The target was a bacterial glutathione S-transferase domain protein.

Target sequence: MIILHIAKRKDWEDGLEKGEYSPRSLSFEGFIHCSTAEQIINIANANFKNEKGLVLLCIDSSKVKAEIHFEKGGREYYPHIYGPLNLDAVVKTCEFEPGLDGNFSLPAGVEELVRLFK

Starting nanobody, numbered sequentially along the chain: QVQLVESGGGSVQAGGSLRLSCAASGYTLSTANIGWFRQAPGKEREGVAALDVEGGRAYYADSVKGRFTVSLDNAKNTVYLQMNSLKPEDTALYYCAASNRRGGYLTDEGRWDYWGQGTQVTVSA

Computed backbone of the complex, before any changes:
Amino acid sequence: MIILHIAKRKDWEDGLEKGEYSPRSLSFEGFIHCSTAEQIINIANANFKNEKGLVLLCIDSSKVKAEIHFEKGGREYYPHIYGPLNLDAVVKTCEFEPGLDGNFSLPAGVEELVRLFK
Amino acid sequence: QVQLVESGGGSVQAGGSLRLSCAASGYTLSTANIGWFRQAPGKEREGVAALDVEGGRAYYADSVKGRFTVSLDNAKNTVYLQMNSLKPEDTALYYCAASNRRGGYLTDEGRWDYWGQGTQVTVSA
């Protein structure tokens, strides 16, 4: 299935250079925060409102080498990747920019991608 | 008006203990993400401990695991940082922070909405 991650462009580009993606949450919380397609816009608006320079990573969960656990974050369960993200698990990246009201919408093609990887 | 007020800092010898408090007003901590951060002179602010209250998880920086404990007193709307076995390296200005962000985001990538003014901790050799 497709799971989604909001990355800072700088961190994603560093991962491309180093051959694996490791955001700060991995060292502090022990995992990479992910969301389903149904969750990602609420997460973006709650945590990243007005923030520019973001990239949405579309991840094929079956290709992720680290363990994935669905765990409670607040009141809902979210996919968490417990280790560095191997780059070949990322099947699509999208520019992820807020609209004029500071809120986000799902980039074009992401819904179709989610359906194809069921 | 949201206020976070830290207290309990001070000077202590290495090996000693301190308990920091962060009292919140105008904001309910029992549904918040709560963090403790520190900044030593000439260094970047770093996360020390964090609490996803609704998720029931606490996280600690490797440098403080086993020595520091974060807890919440719902009745007092106050979060604590119990600091044991203190080392000179723990000397810093300590801040509490809170956020109502979703998904249990506890790093600075999720941004923190409210910050206290800080309380100084000094550990002498």

All structures were models, and effects on binding were predicted from those modelled interfaces rather than measured.

## Candidate 1

The nanobody received glutamate in place of Asp52 in CDR2, with histidine in place of Tyr105 and aspartate in place of Gly110 in CDR3. Tyr105 had nestled against the target's His33, Ile43, Asn47 and Phe48, while Asp52 and Gly110 only grazed the target. Computed binding fell sharply, and no reliable pose emerged. Histidine, being smaller and more polar, may have filled the tyrosine's site poorly, though the edits were not separated.

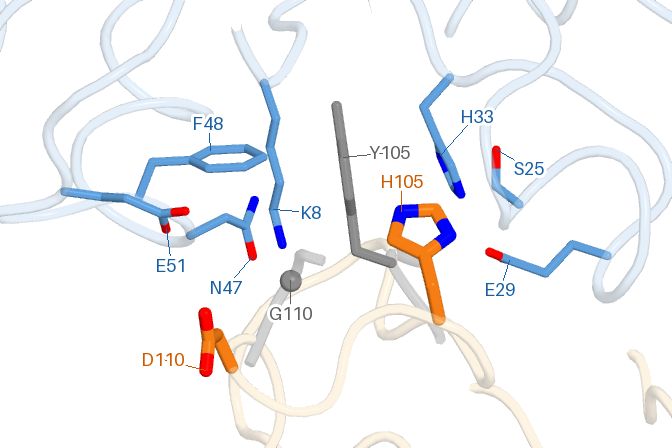
His105 and Asp110, overlaid on the parent's pose near target Glu29, His33, Asn47 and Phe48, with old side chains gray, new ones orange and target residues blue. Each close-up shows one of several predicted models, with close polar atoms joined by dashes; the text follows the consensus of the predictions, so the two can differ.

## Candidate 2

CDR3 took lysine in place of Arg101, arginine in place of Gly110 and tyrosine in place of Arg111. Arg101 had no stable contact, Gly110 brushed target Asn47, and Arg111 formed a salt bridge with target Glu51. The result was a large drop in computed binding. Without a dependable pose, the cause stayed unclear.

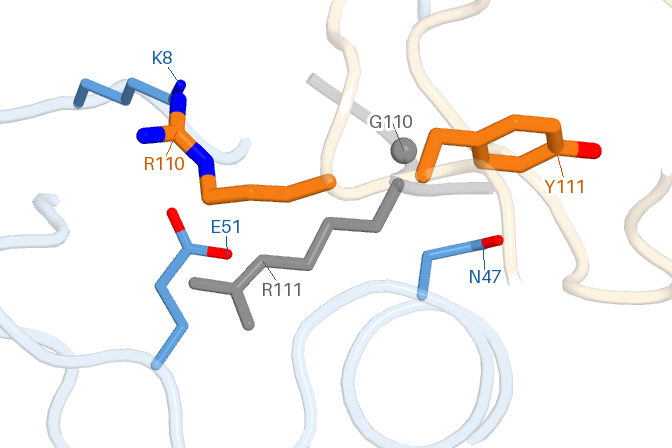
Arg110 and Tyr111, overlaid on the parent's pose near target Lys8, Asn47 and Glu51.

## Candidate 3

Arginine in place of Gly110 and tyrosine in place of Arg111 were tried alone, altering the same neighbors of target Asn47 and Glu51. Computed binding again went far down, with no settled pose. This pair was therefore enough to upset this parent without Lys101.

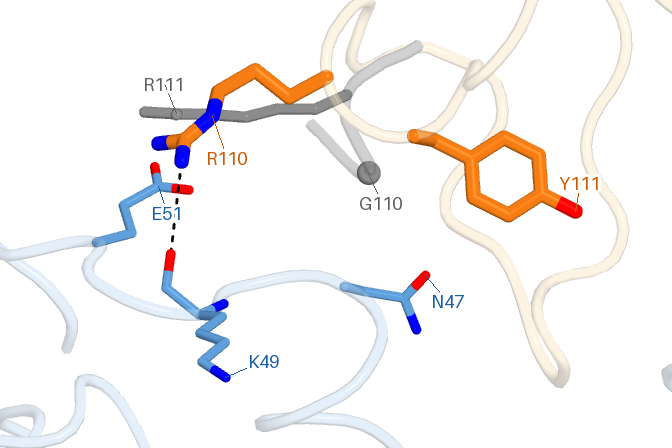
Tyr111 and Arg110 with target Asn47, Lys49 and Glu51.

## Candidate 4

The edits were serine in place of Arg57 in CDR2 and methionine in place of Leu106 in CDR3. Arg57 had paired with target Glu71, and Leu106 had rested on target Glu29, making a backbone hydrogen bond to it. Computed binding went down, and the pose was uncertain. Losing the charge pair or reshaping the leucine's contact could have been responsible.

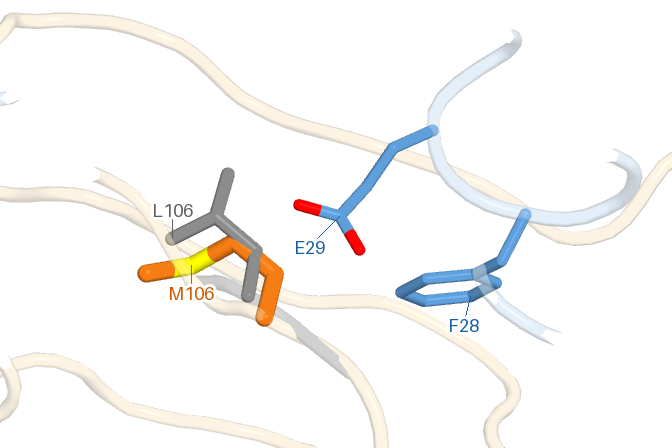
Met106 with target Phe28 and Glu29.

## Candidate 5

CDR3 received serine in place of Arg102, threonine in place of Asp108 and aspartate in place of Arg111. Arg102 had touched Ala46 and made a backbone hydrogen bond to Asn47 on a target helix. Asp108 and Arg111 had formed salt bridges with target Arg24 and Glu51, respectively.

Computed binding went up, and this became the parent. Ser102 kept the bond to Asn47, while Thr108 and Asp111 made no lasting contacts, so both salt bridges were dispensable here. The binder's Glu54 gained a backbone hydrogen bond to target Lys72. Its Glu109 lost a hydrogen bond to target Arg24 but also escaped the like charge of target Asp11, which may have helped.

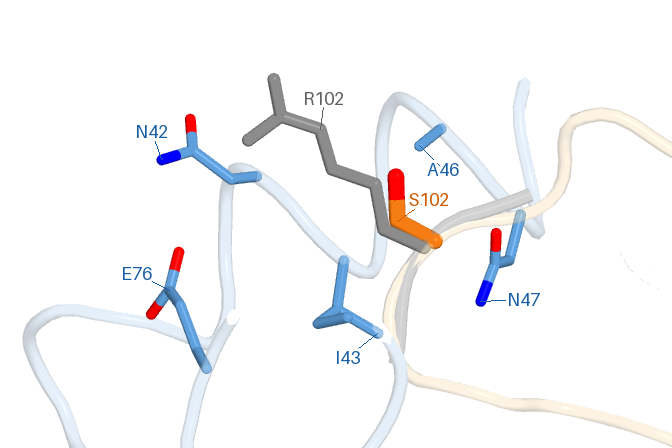
Ser102 with target Ile43, Ala46 and Asn47.

## Candidate 6

This candidate carried valine in place of Arg57, with histidine in place of Arg101 and tyrosine in place of Glu109 in CDR3. Arg57 had bonded to target Glu71 and Tyr82, Arg101 now lay against target Asn47, and Glu109 had no steady partner. A steep fall in computed binding followed. No trustworthy pose was found, but valine could not have reproduced Arg57's polar bonds.

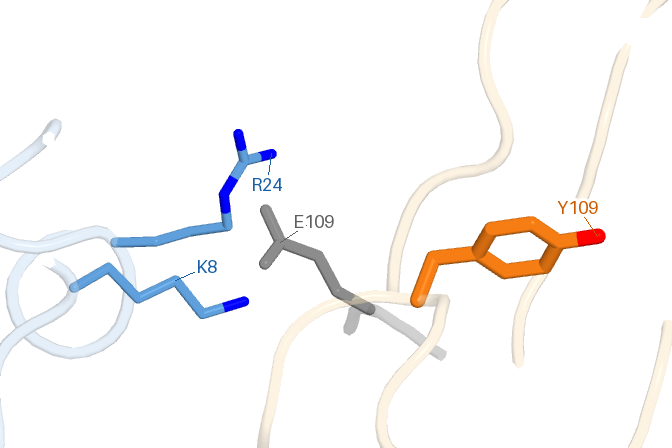
Tyr109 with target Lys8 and Arg24.

## Candidate 7

CDR3 took phenylalanine in place of Leu106, which lay on target Glu29, and arginine in place of the unengaged Glu109. Computed binding dropped greatly, leaving no clear pose. As with methionine earlier, a differently shaped side chain at 106 may have disturbed the backbone bond to Glu29.

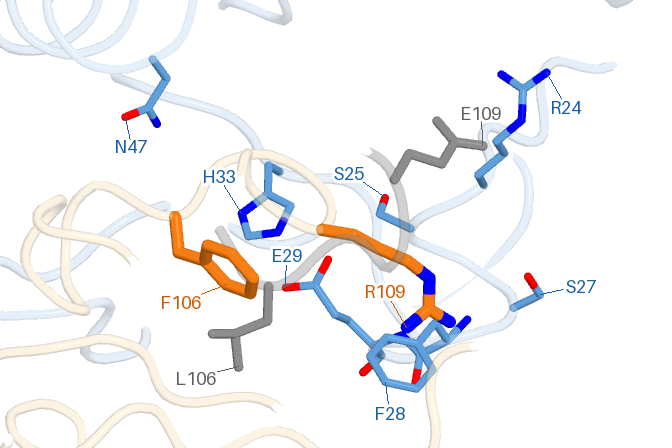
Phe106 and Arg109, overlaid on the parent's pose near target Arg24, Phe28 and Glu29.

## Candidate 8

The edits were lysine in place of Ser102, whose backbone bonded to target Asn47, and arginine in place of Gly110, which had no persistent contact. Computed binding rose, and both were carried forward.

Lys102 kept the bond and restored packing on target Ala46, plausibly through its long aliphatic stem. The binder's Tyr59 gained contact with target Phe28, and its Thr107 hydrogen-bonded to target Glu29. Arg110 found no steady partner, but its acceptance here suggested that its earlier failures depended on the surrounding residues.

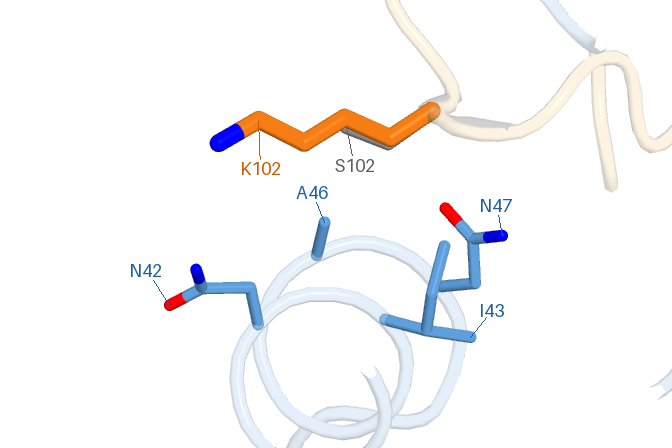
Lys102 with target Ile43, Ala46 and Asn47.

## Candidate 9

CDR2 received serine in place of Glu54 and isoleucine in place of Arg57, and CDR3 glycine in place of Lys102. Glu54 had contacted target Lys72 and Gly74 and paired with Arg75. Arg57 had held target Glu71 and Tyr82, and Lys102 target Ala46 and Asn47. Computed binding went down heavily, with no credible pose. Removing charge pairs and packing together probably cost too much.

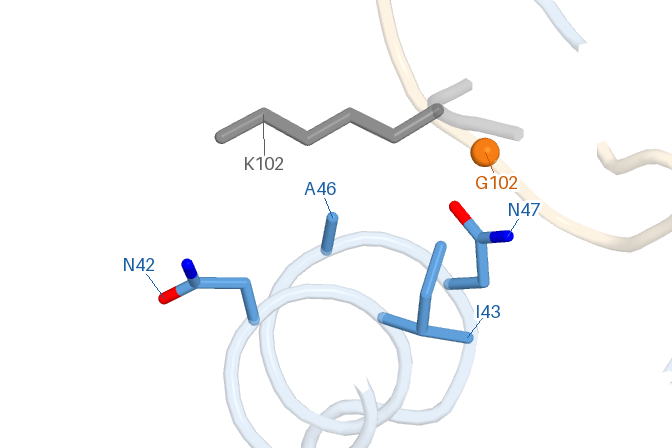
Gly102, overlaid on the parent's pose near target Ile43, Ala46 and Asn47.

## Candidate 10

The edits were tryptophan in place of Glu54, tryptophan in place of Tyr59 and serine in place of Tyr105. Glu54 had paired with target Arg75, Tyr59 in CDR2 had covered target Phe28, Glu29 and Phe31, and Tyr105 had filled the site between target His33 and Phe48. Computed binding was much lower, and no pose was convincing. Serine would leave that site largely empty, although the bulky tryptophans may also have interfered.

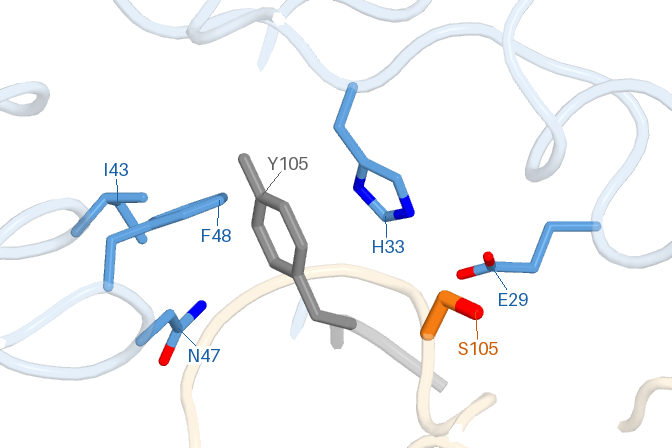
Ser105, overlaid on the parent's pose near target His33, Ile43, Asn47 and Phe48.

## Candidate 11

This candidate had threonine in place of Asp52, arginine in place of Lys102 and glutamate in place of Asp113 in CDR3. Asp52 had hydrogen-bonded to the backbone of target Gly74, Lys102 had met target Ala46 and Asn47, and Asp113 had no regular contact. Computed binding declined steeply, without a reliable pose. Arginine had fitted at 102 before, so loss of Asp52's bond was a plausible contributor.

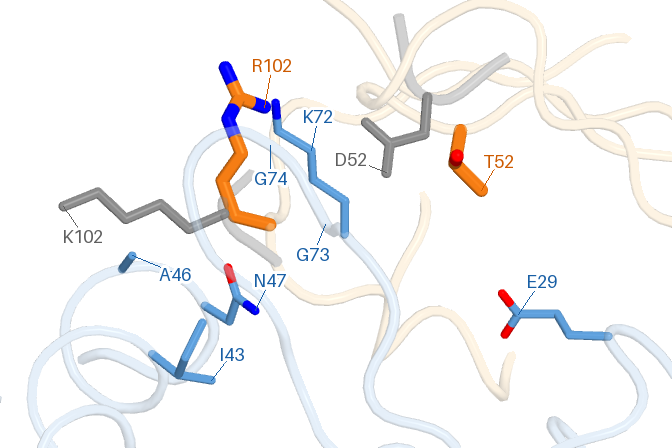
Arg102 and Thr52 with target Ala46, Asn47, Gly73 and Gly74.

## Candidate 12

The nanobody took glutamine in place of Glu54, serine in place of Lys102 and glutamate in place of Thr107. These had engaged target Arg75, Ala46 and Glu29, respectively, among other neighbors. Down went computed binding, by a wide margin, and the pose was unresolved. Glutamate at 107 would put like charge beside Glu29, while glutamine would forfeit the salt bridge to Arg75.

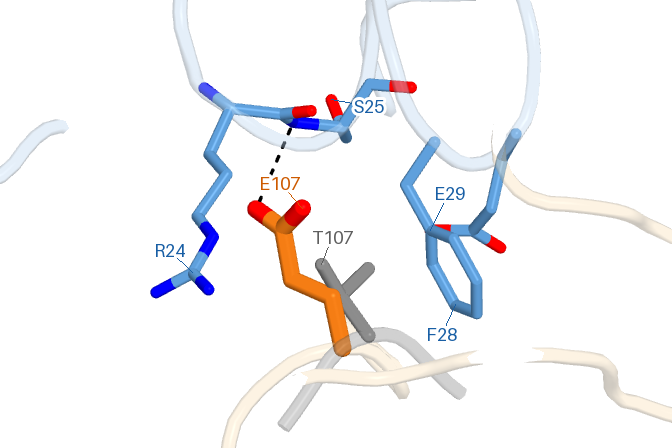
Glu107 with target Arg24, Ser25, Phe28 and Glu29.

## Candidate 13

The edits were leucine in place of Asp52, phenylalanine in place of Tyr59 and phenylalanine in place of Gly104 in CDR3. Asp52 had bonded to target Gly74, Tyr59 had lain over target Phe28, Glu29 and Phe31, and Gly104 had skimmed target Glu29, His33, Gly73 and Gly74. Computed binding fell a long way, with no dependable pose. There may have been no room for a ring at 104, and leucine lacked Asp52's hydrogen-bonding group.

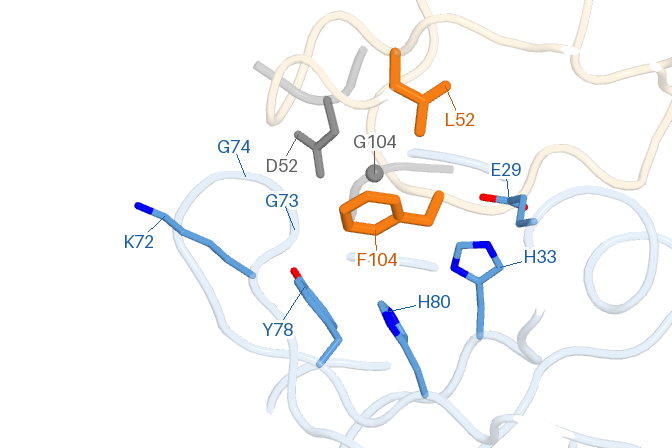
Phe104 and Leu52 with target Glu29, His33, Gly73 and Gly74.

## Candidate 14

CDR3 received arginine in place of Lys102, which met target Ala46 and Asn47, and serine in place of Thr108, which grazed target Arg24. Computed binding decreased. Arg102 kept the lysine's contacts, Ser108 had no stable partner, and the binder's Thr107 gained packing on target Ser25. These contacts did not explain the decline.

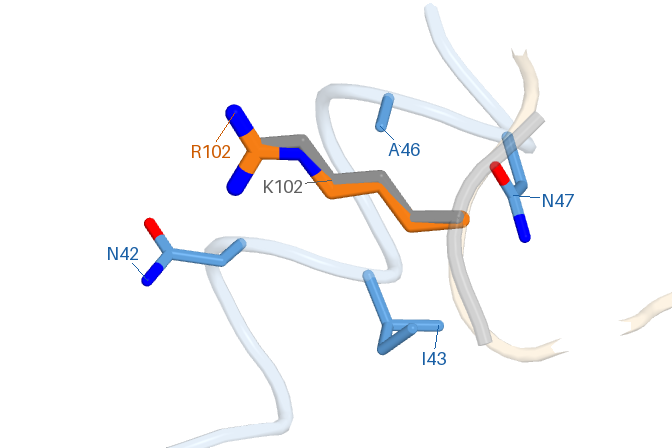
Arg102 with target Ile43, Ala46 and Asn47.

## Candidate 15

CDR3 took lysine in place of Arg101, alanine in place of Thr108 and tyrosine in place of Asp111. Arg101 had leaned on target Asn47, Thr108 had brushed target Arg24, and Asp111 had been unengaged. Computed binding improved, making this the parent.

The pose shifted. Lys101 hydrogen-bonded to the backbone of target Ala46, Ala108 packed on target Phe48, and Tyr111 on target Asn47. The binder's Lys102 moved onto target Gly73 and Gly74, and its Tyr105 bonded to the backbone of target Ile6, while Asp52 and Glu54 in CDR2 lost their hold on target Gly74. A closer CDR3 fit apparently outweighed those losses, though no single edit could be credited.

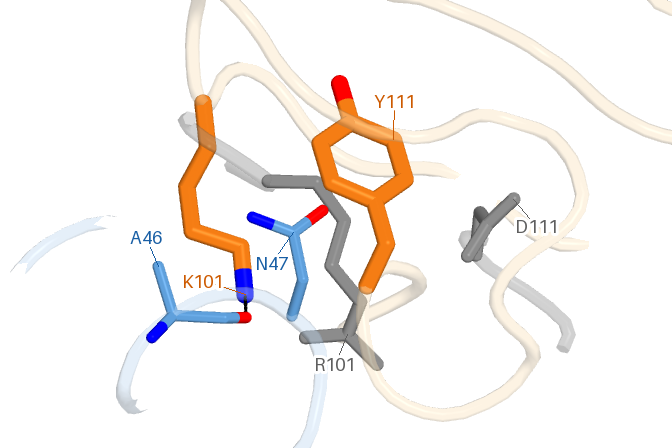
Lys101 and Tyr111 with target Ala46 and Asn47.

## Candidate 16

The edits were tryptophan in place of Tyr59, asparagine in place of Leu106 and isoleucine in place of Arg110. Tyr59 had touched target Phe28 and Glu29, and Leu106 target Glu29. Arg110 now stretched along the target's loop at Phe48, Asn50 and Glu51, bonding to the backbone of Lys49. Computed binding dropped sharply, and no firm pose remained. Isoleucine lacked arginine's reach and hydrogen-bond donors, but the other edits could also have hurt.

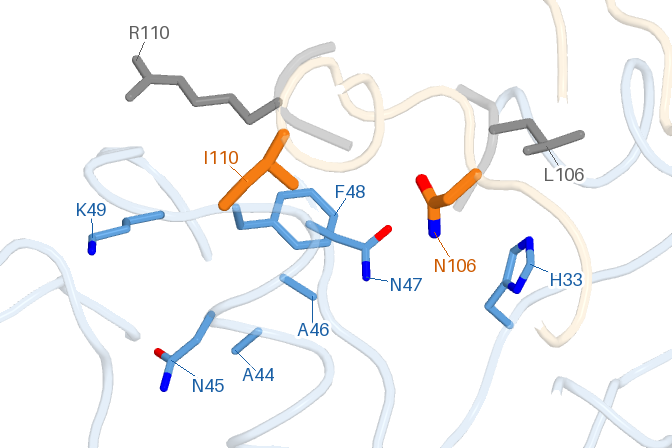
Ile110 and Asn106, overlaid on the parent's pose near target His33, Asn47, Phe48 and Lys49.

## What the target favored

Candidate 15 was the best design, with computed binding far above the start and a confidently modelled interface.

Final sequence: QVQLVESGGGSVQAGGSLRLSCAASGYTLSTANIGWFRQAPGKEREGVAALDVEGGRAYYADSVKGRFTVSLDNAKNTVYLQMNSLKPEDTALYYCAASNKKGGYLTAERYWDYWGQGTQVTVSA

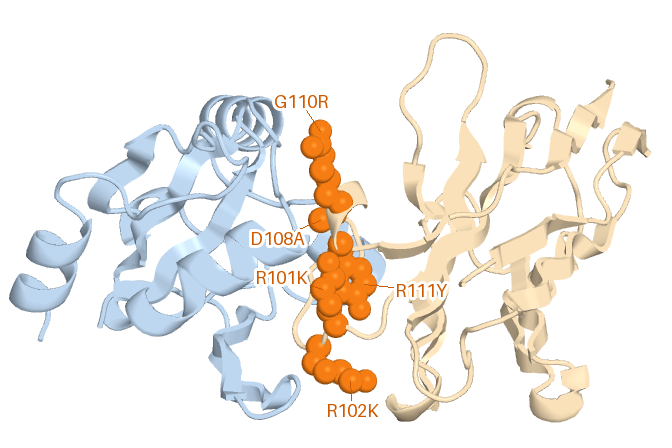
The final complex, with the target pale blue, the binder pale orange and side chains differing from the start as orange spheres.

The predictions favored an interface carried by CDR3, with tyrosine at 105 packed among target Ile6, His33, Ile43, Asn47 and Phe48. The binder's Ala50, Tyr59, Leu106 and Thr107 covered the helix bearing target Phe28 and Glu29. Around the target's Ala46 to Glu51, the preferred combination was lysine at 101 and arginine at 110 to bond with backbone, and a small alanine at 108 and aromatic tyrosine at 111 for packing. Lysine at 102 lay on target Gly73 and Gly74.

The predictions disfavored candidates that shrank Tyr105, replaced Leu106, enlarged Gly104, put an acid at 107, or altered Asp52, Glu54, Arg57 or Tyr59, although these edits always came with others. Context also mattered: Lys101, Arg110 and Tyr111 lowered computed binding together in the starting nanobody, yet all belonged to the best design.